A phenylalanine on a loop near the end of the target chain marks this site, which continues across a set of strands and the helices beside them. The target is a nuclear transport factor 2 family protein from Nocardia, possibly one domain of it, and the binder is a 70-residue minibinder.

Target: MNATIPNPDALTPTSHRLVSEVFARYVRAADHRDPDAMESVFWENATVAVYYRGEGQSQLLAELTGAATIATAVTTAMAPHPARSWSHHTTVNPLVSVAGEQARFDAQFIVYNAAGAARPDSGWPADALGAQGVITPIECGYLKADLRFRDREWRISHLRIEHDLPYAFPAR

Starting binder: MKLSKYEQFRERLRQALEIAGLSPDEREEIIQDVYEEFKEEIEAASPADNAFFLALSYFARNGYPYHLQF

Predicted structure:
């Protein structure tokens, strides 16, 4: 796929675009629950560290080591989508820097849940028009990553995910 | 001494549950349930360092809304 990409130093504006595209592939891999796609955006020994940012000191929630472990987490640590529902990770306002074969990507993220309404047995009402359901923002925070260029492509070497919302578990 | 995979998983999940405000009895029940659901994953060569997300996945698979994504 990337056979046309030359030396990253020679194409710094293209390198910024390619680094950003790694994260377009990352969010699609997560939303599609696609472990092969997820593995392809990380180097073999890459790490992911997930934090709750908190009100003072960030709390480490999880740490994954290795592209294979990160990819497997897409199907073991992420729940399947409920019926008619899909997550949509977005990254916005990226700050990207490229220096030689190293890059940094730092973006805000918002995750939306799209939940389609169940179609009634008798069909949609006669006056129903357009999309049926609700889109709800469910998470936000920051994605901060180190990337390296190797073998003619960019991939993530370390990803820090900072969630802004606190979390809870059911008591019982 | 080195901790077993179960002990590593347990300690990581215990810390997260404590910060979330659960009592010791509530934490123990959840730790046991999550371990039984994901025992093979936790005991394999894969590290148990995603215990927090396994707990979230356990509850999401058991009818609770899942709002924190990887």
């Amino acid at each position: 796929m990337n056979a046309t990409i030359p030396n990253p130093d020679a194409l710094t504006p293209t390198s910024h675009r390619l680094v950003s595209e790694v994260f377009a592939r990352y969010v699609r891999a997560a939303d599609h629950r696609d472990p092969d796609a997820m593995e392809s955006v990380f180097w073999e020994n890459a790490t992911v560290a997930v934090y709750y940012r908190g009100e003072g000191q960030s709390q480490l929630l999880a740490e994954l080591t290795g592209a294979a472990t990160i990819a497997t987490a897409v199907t073991t640590a992420m729940a399947p989508h409920p019926a008619r529902s899909w997550s949509h990770h977005t990254t916005v306002n990226p700050l990207v820097s490229v220096a030689g074969e190293q890059a940094r990507f730092d973006a805000q993220f918002i995750v939306y849940n799209a939940a389609g309404a169940a179609r009634p047995d008798s069909g949609w009402p006669a006056d129903a028009l357009g999309a049926q359901g609700v889109i709800t923002p469910i998470e936000c925070g920051y994605l901060k990553a180190d990337l390296r260029f190797r073998d003619r492509e960019w991939r993530i070497s370390h990803l820090r995910i900072e969630h802004d919302l606190p979390y809870a578990f059911p008591a019982r | 001494m080195k901790l077993s995979k179960y002990e590593q998983f347990r300690e990581r999940l215990r810390q997260a549950l404590e910060i979330a405000g659960l009592s010791p009895d509530e934490r123990e029940e959840i730790i046991q349930d999550v371990y039984e659901e994901f025992k093979e994953e936790i005991e394999a060569a894969s590290p148990a360092d995603n215990a927090f997300f396994l707990a979230l996945s356990y509850f999401a698979r058991n009818g609770y809304p899942y709002h924190l994504q990887f």

All structures and outcomes here are computed, and none has been checked by experiment. Each candidate is compared with the parent, the best design so far.

What happens when L17Q/R61Q/L68I/F70K enter the starting binder together?

Result: The candidate is predicted to bind far worse, with no reliable placement on the target. In the parent, Leu17 touches the target's Phe169, and Phe70 sits among the target's Val48, Leu64, Ile70, Val74 and Met78. A charged lysine seems ill suited to that greasy pocket, but no mutation is tested alone.

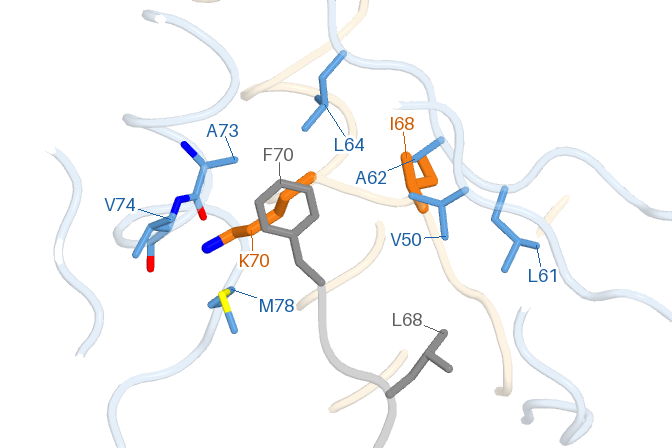
F70K and L68I, overlaid on the parent's pose near the target's Leu64, Val74 and Met78, with old side chains gray, new ones orange and target residues blue. Throughout, dashed lines are the polar contacts of just the one model drawn; a bond that most other predictions lack is treated as absent in the text.

How does F53L/A60W/R61H/H67Y fare?

Result: Predicted affinity decreases. The binder's Leu53 trades the target's Val50 for Leu64, Trp60 lies against the target's Ala79 and Pro80, and Tyr67 reaches its Asn113 and Ile138. Meanwhile the binder's tail loses contact with the target's His163 and Val48. Those losses may outweigh the gains, though the responsible mutation is unclear.

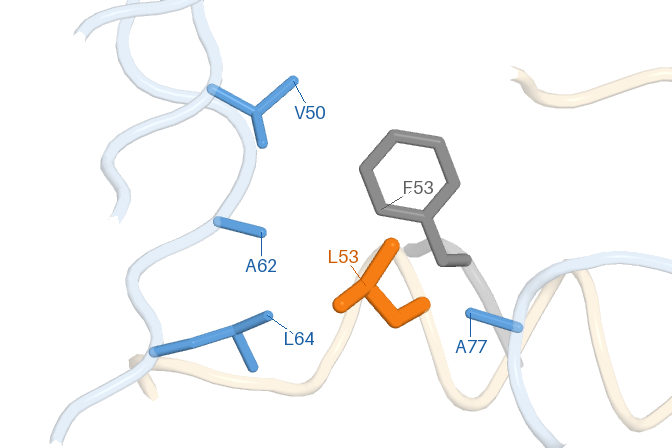
F53L beside the target's Val50, Ala62, Leu64 and Ala77.

What does A20Y do in the first helix?

Result: By the model, this candidate is much less likely to bind. The binder's Ala20 rests on the target's Tyr167, whereas with tyrosine no dependable pose emerges, leaving no new contacts to explain why.

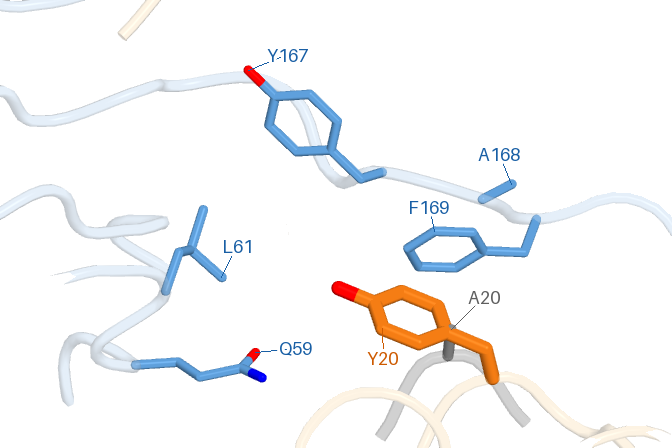
A20Y near the target's Leu61, Tyr167 and Phe169.

And the combination D49E/F59I/H67P/F70I?

Result: It comes out far behind in the prediction and cannot be docked with confidence. Two of the binder's rings go at once: Phe59, which lies on the target's Phe169 and Pro170, and Phe70 in the pocket. Isoleucine may fill these spaces poorly, but the other mutations could also contribute.

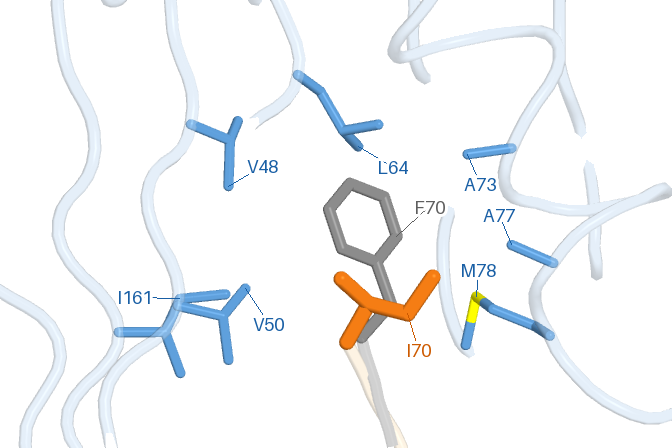
F70I among the target's Val48, Val50, Leu64 and Met78.

What about D49N, which removes a negative charge next to the target's Glu63?

Result: Predicted binding is reduced. Like aspartate, the binder's Asn49 makes a backbone-to-backbone hydrogen bond with the target's Glu63, so the local contacts offer no explanation. Farther away, the binder's Gln69 loses its backbone hydrogen bond to the target's His163.

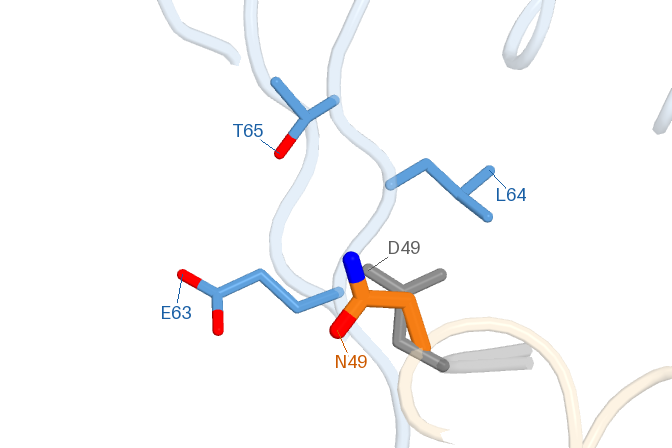
D49N next to the target's Glu63 and Leu64.

How does the third helix respond to A55F?

Result: The candidate is predicted to bind much worse, and its position on the target becomes uncertain. The binder's Ala55 touches the target's Phe169, as do several neighbors. A second ring probably has no room there.

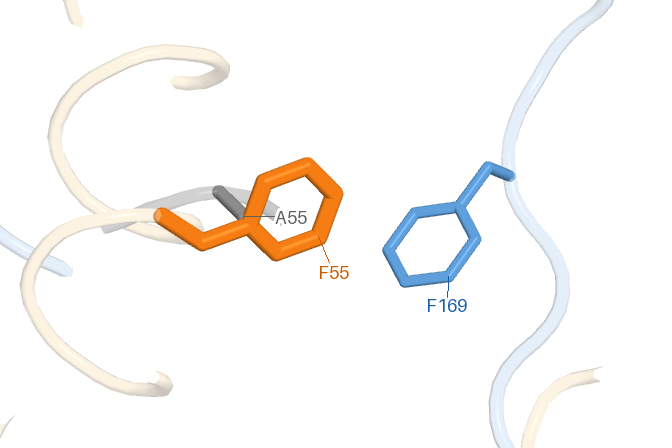
A55F beside the target's Phe169.

What follows from A16V/A20F/L56A/L68E?

Result: Predicted affinity increases, and this becomes the parent. The pose shifts. The binder's Val16 reaches the target's Leu61, while Phe20 extends alanine's contact with the target's Tyr167 to Tyr52, Leu61, Pro166 and Phe169. Ala56 largely lets go of that phenylalanine, and Glu68 forms a salt bridge with the target's Arg33. The broad nonpolar contact of the binder's Phe20 is a plausible contributor, but this candidate cannot divide the credit.

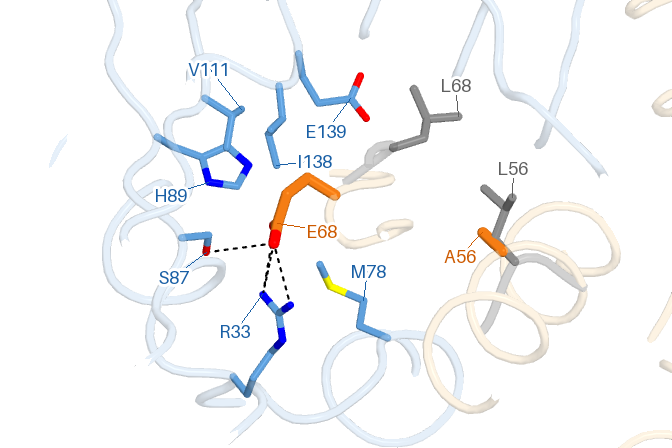
L68E and L56A, with the target's Arg33, Ser87, His89 and Val111.

How does D49N behave in this new parent?

Result: Predicted binding is essentially unchanged, and the binder keeps Asp49. Asparagine restores the backbone hydrogen bond to the target's Glu63, absent in this parent. In neither background does removing the charge help.

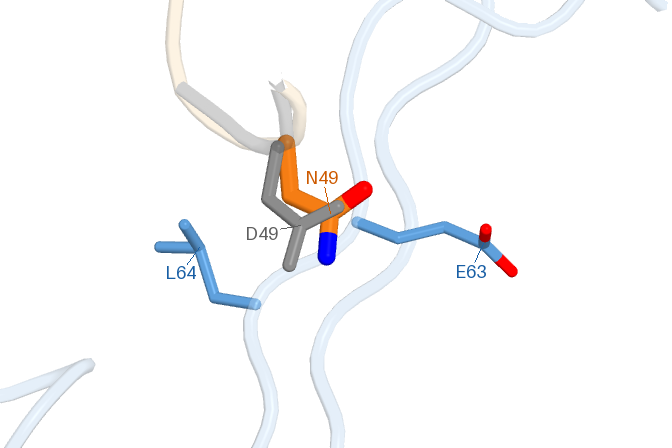
D49N alongside the target's Glu63 and Leu64.

What difference does one hydroxyl make, in F20Y?

Result: Predicted affinity drops sharply. The binder's Tyr20 touches the same target residues as phenylalanine, and new polar contacts elsewhere with the target's Arg172 do not compensate. The hydroxyl may be buried without a hydrogen-bonding partner, which would also fit the outcome of A20Y.

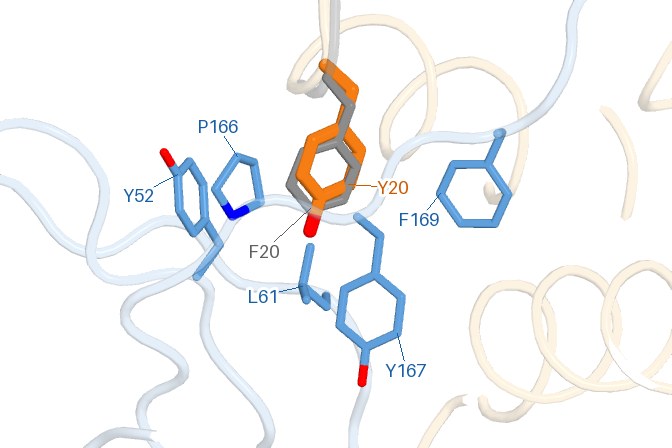
F20Y among the target's Tyr52, Leu61, Pro166, Tyr167 and Phe169.

What comes of I30F in the second helix?

Result: The prediction is about level, so the binder retains Ile30. Either side chain lies against the target's Phe169. The binder's Leu22 gains contact with the target's Ala168 while its Phe20 loses the target's Phe169, and such exchanges may cancel out.

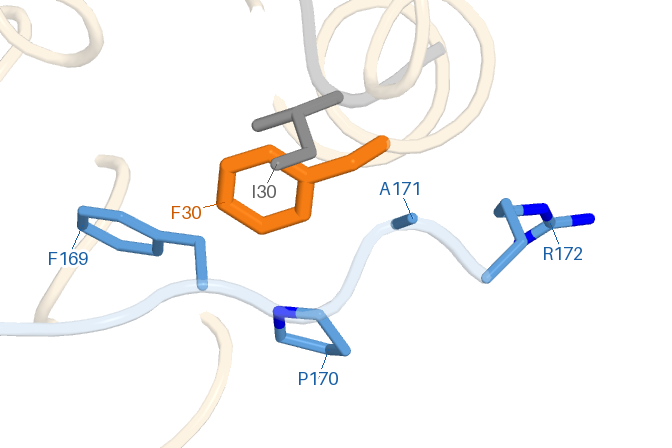
I30F beside the target's Phe169, Pro170 and Ala171.

Where does R12Q lead?

Result: This candidate is predicted to bind better and is carried forward. The binder's Arg12 hydrogen-bonds to the backbone of the target's Leu60 and Leu61, whereas Gln12 makes no lasting contact. The contacts do not account for the gain, but the model evidently does not need those bonds.

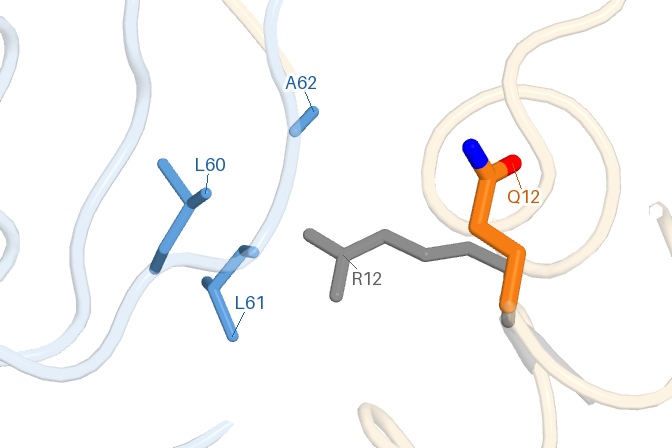
R12Q near the target's Leu60, Leu61 and Ala62.

How does a longer side chain do, in V16M?

Result: It falls behind in the prediction. The binder's Met16 keeps valine's contact with the target's Leu61 and also reaches Phe169. It may crowd an occupied patch, or pay a price for fixing a flexible chain in place.

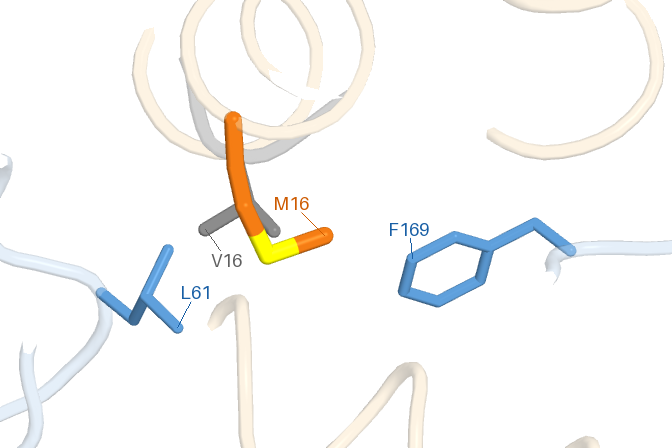
V16M with the target's Leu61 and Phe169.

What is the effect of N50Q, in the loop before the third helix?

Result: The model makes this candidate less likely to bind. The binder's Asn50 only grazes the target's Leu64, while glutamine settles against it, and the binder's Asp33 gains a salt bridge with the target's Arg172. These added contacts leave the decline unexplained.

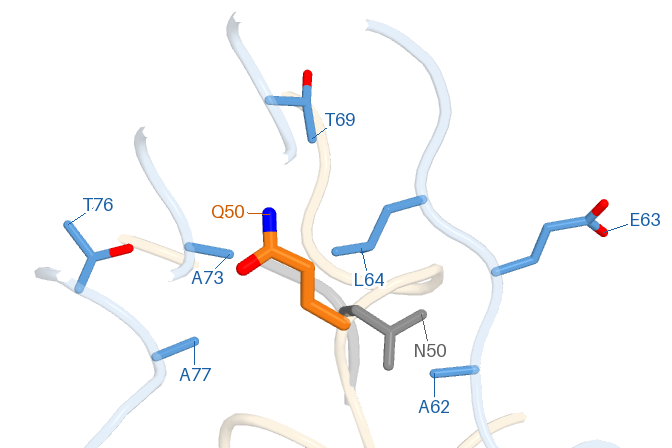
N50Q near the target's Glu63, Leu64 and Ala73.

What happens with F53Y?

Result: Predicted binding is greatly reduced, with no trustworthy pose. The binder's Phe53 nestles among the target's Val50, Ala62, Leu64 and Ala77. None of those side chains can form a hydrogen bond, so the added hydroxyl is probably costly to bury.

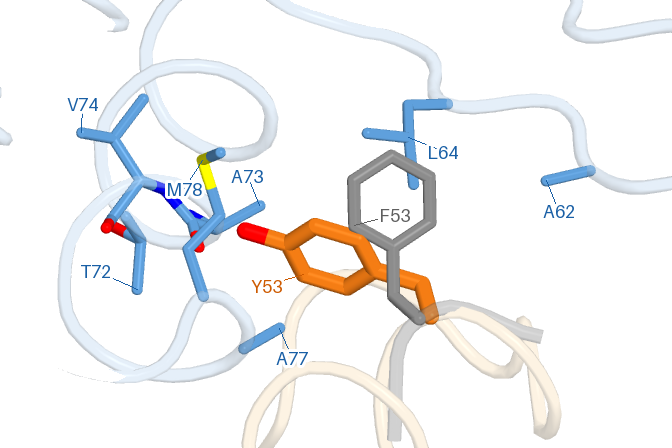
F53Y, overlaid on the parent's pose, near the target's Ala62, Leu64 and Ala77.

What if E68F swaps a charge for a ring?

Result: The candidate comes out ahead in the prediction and becomes the parent. The binder's Glu68 pairs with the target's Arg33 and touches Ser87, His89 and Val111. Phe68 instead lies against the target's Val50, His163 and Tyr167. Burying a ring there seems worth more than the salt bridge, whose charges must shed water to pair.

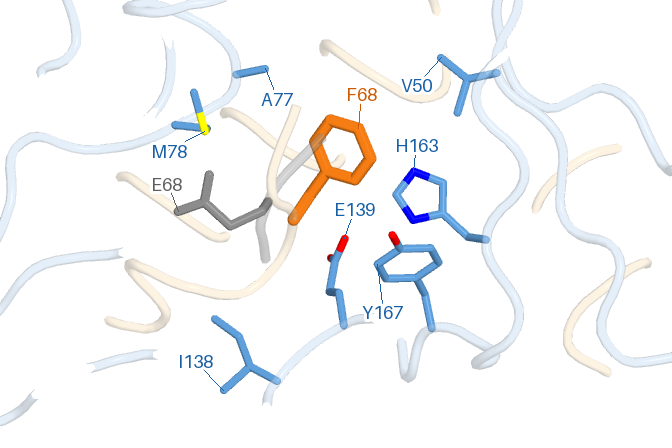
E68F with the target's Val50, Glu139, His163 and Tyr167.

How does F20L compare?

Result: Predicted affinity is lower. The binder's Leu20 keeps most of phenylalanine's partners but loses the target's Tyr167. Together with the tyrosine candidates, this suggests that the position favors a full ring without a polar tip.

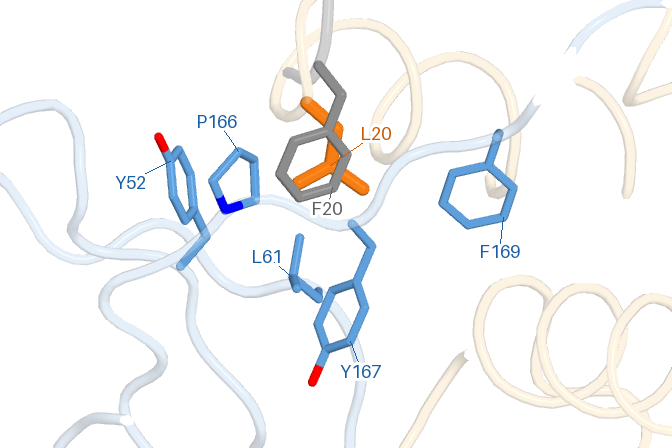
F20L among the target's Tyr52, Leu61, Pro166, Tyr167 and Phe169.

And what does I19H do next door?

Result: It is predicted to bind far worse. The binder's Ile19 touches the target's Tyr52 and Gln59; histidine hydrogen-bonds to that glutamine but leaves the tyrosine. At a distance, the binder's Glu29 loses its hold on the target's Ala171 and Arg172. The new bond appears to be a poor substitute for nonpolar packing.

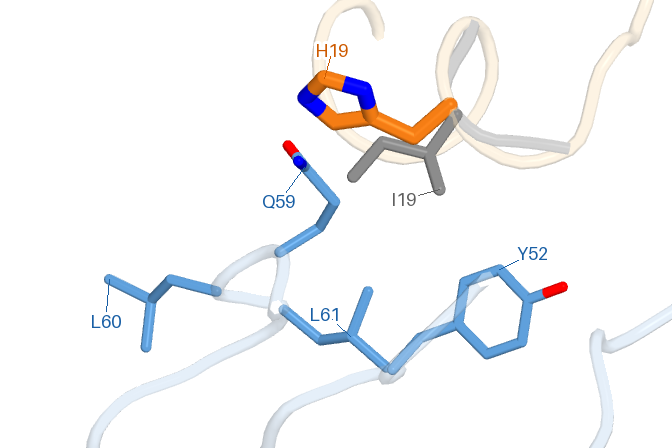
I19H beside the target's Tyr52 and Gln59.

The best design overall carries R12Q/A16V/A20F/L56A/L68F relative to the start. It is predicted to bind far better than the starting binder, with a confidently modelled interface.

Final binder: MKLSKYEQFREQLRQVLEIFGLSPDEREEIIQDVYEEFKEEIEAASPADNAFFLAASYFARNGYPYHFQF

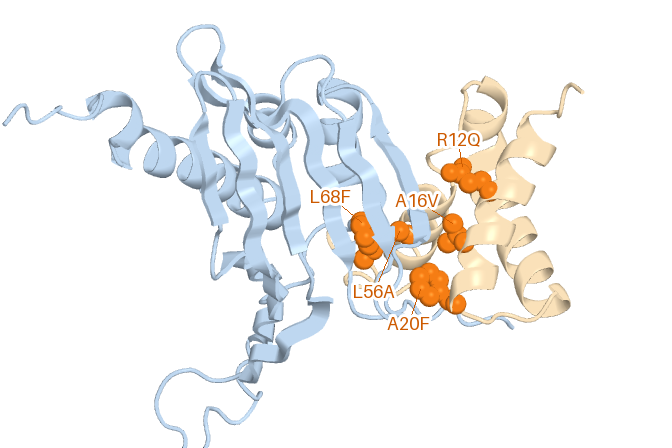
The final complex, with the target pale blue, the binder pale orange and side chains that differ from the start as orange spheres.

What, then, does this target want? The predictions favor nonpolar side chains fitted closely around its Phe169, supplied by the binder's Leu17, Phe20, Leu22, Ile30, Phe52 and Phe59. At binder position 20 they prefer phenylalanine to leucine or tyrosine, with valine at 16 and isoleucine at 19 covering the target's nearby Leu61 and Tyr52.

Across the rest of the site, they favor phenylalanine at binder position 53, over the target's Val50 and Ala77, and at 68, against its His163 and Tyr167. The binder's Phe70 fills the pocket lined by the target's Val48, Ile70, Val74 and Met78, though it is never mutated alone.

The predictions disfavor hydroxyls on the binder's rings at 20 and 53, histidine at 19, a ring at 55 and longer side chains at 16 and 50. An added hydrogen bond or salt bridge is no assurance of better predicted binding here, and well-fitted hydrophobic packing is the safer guide.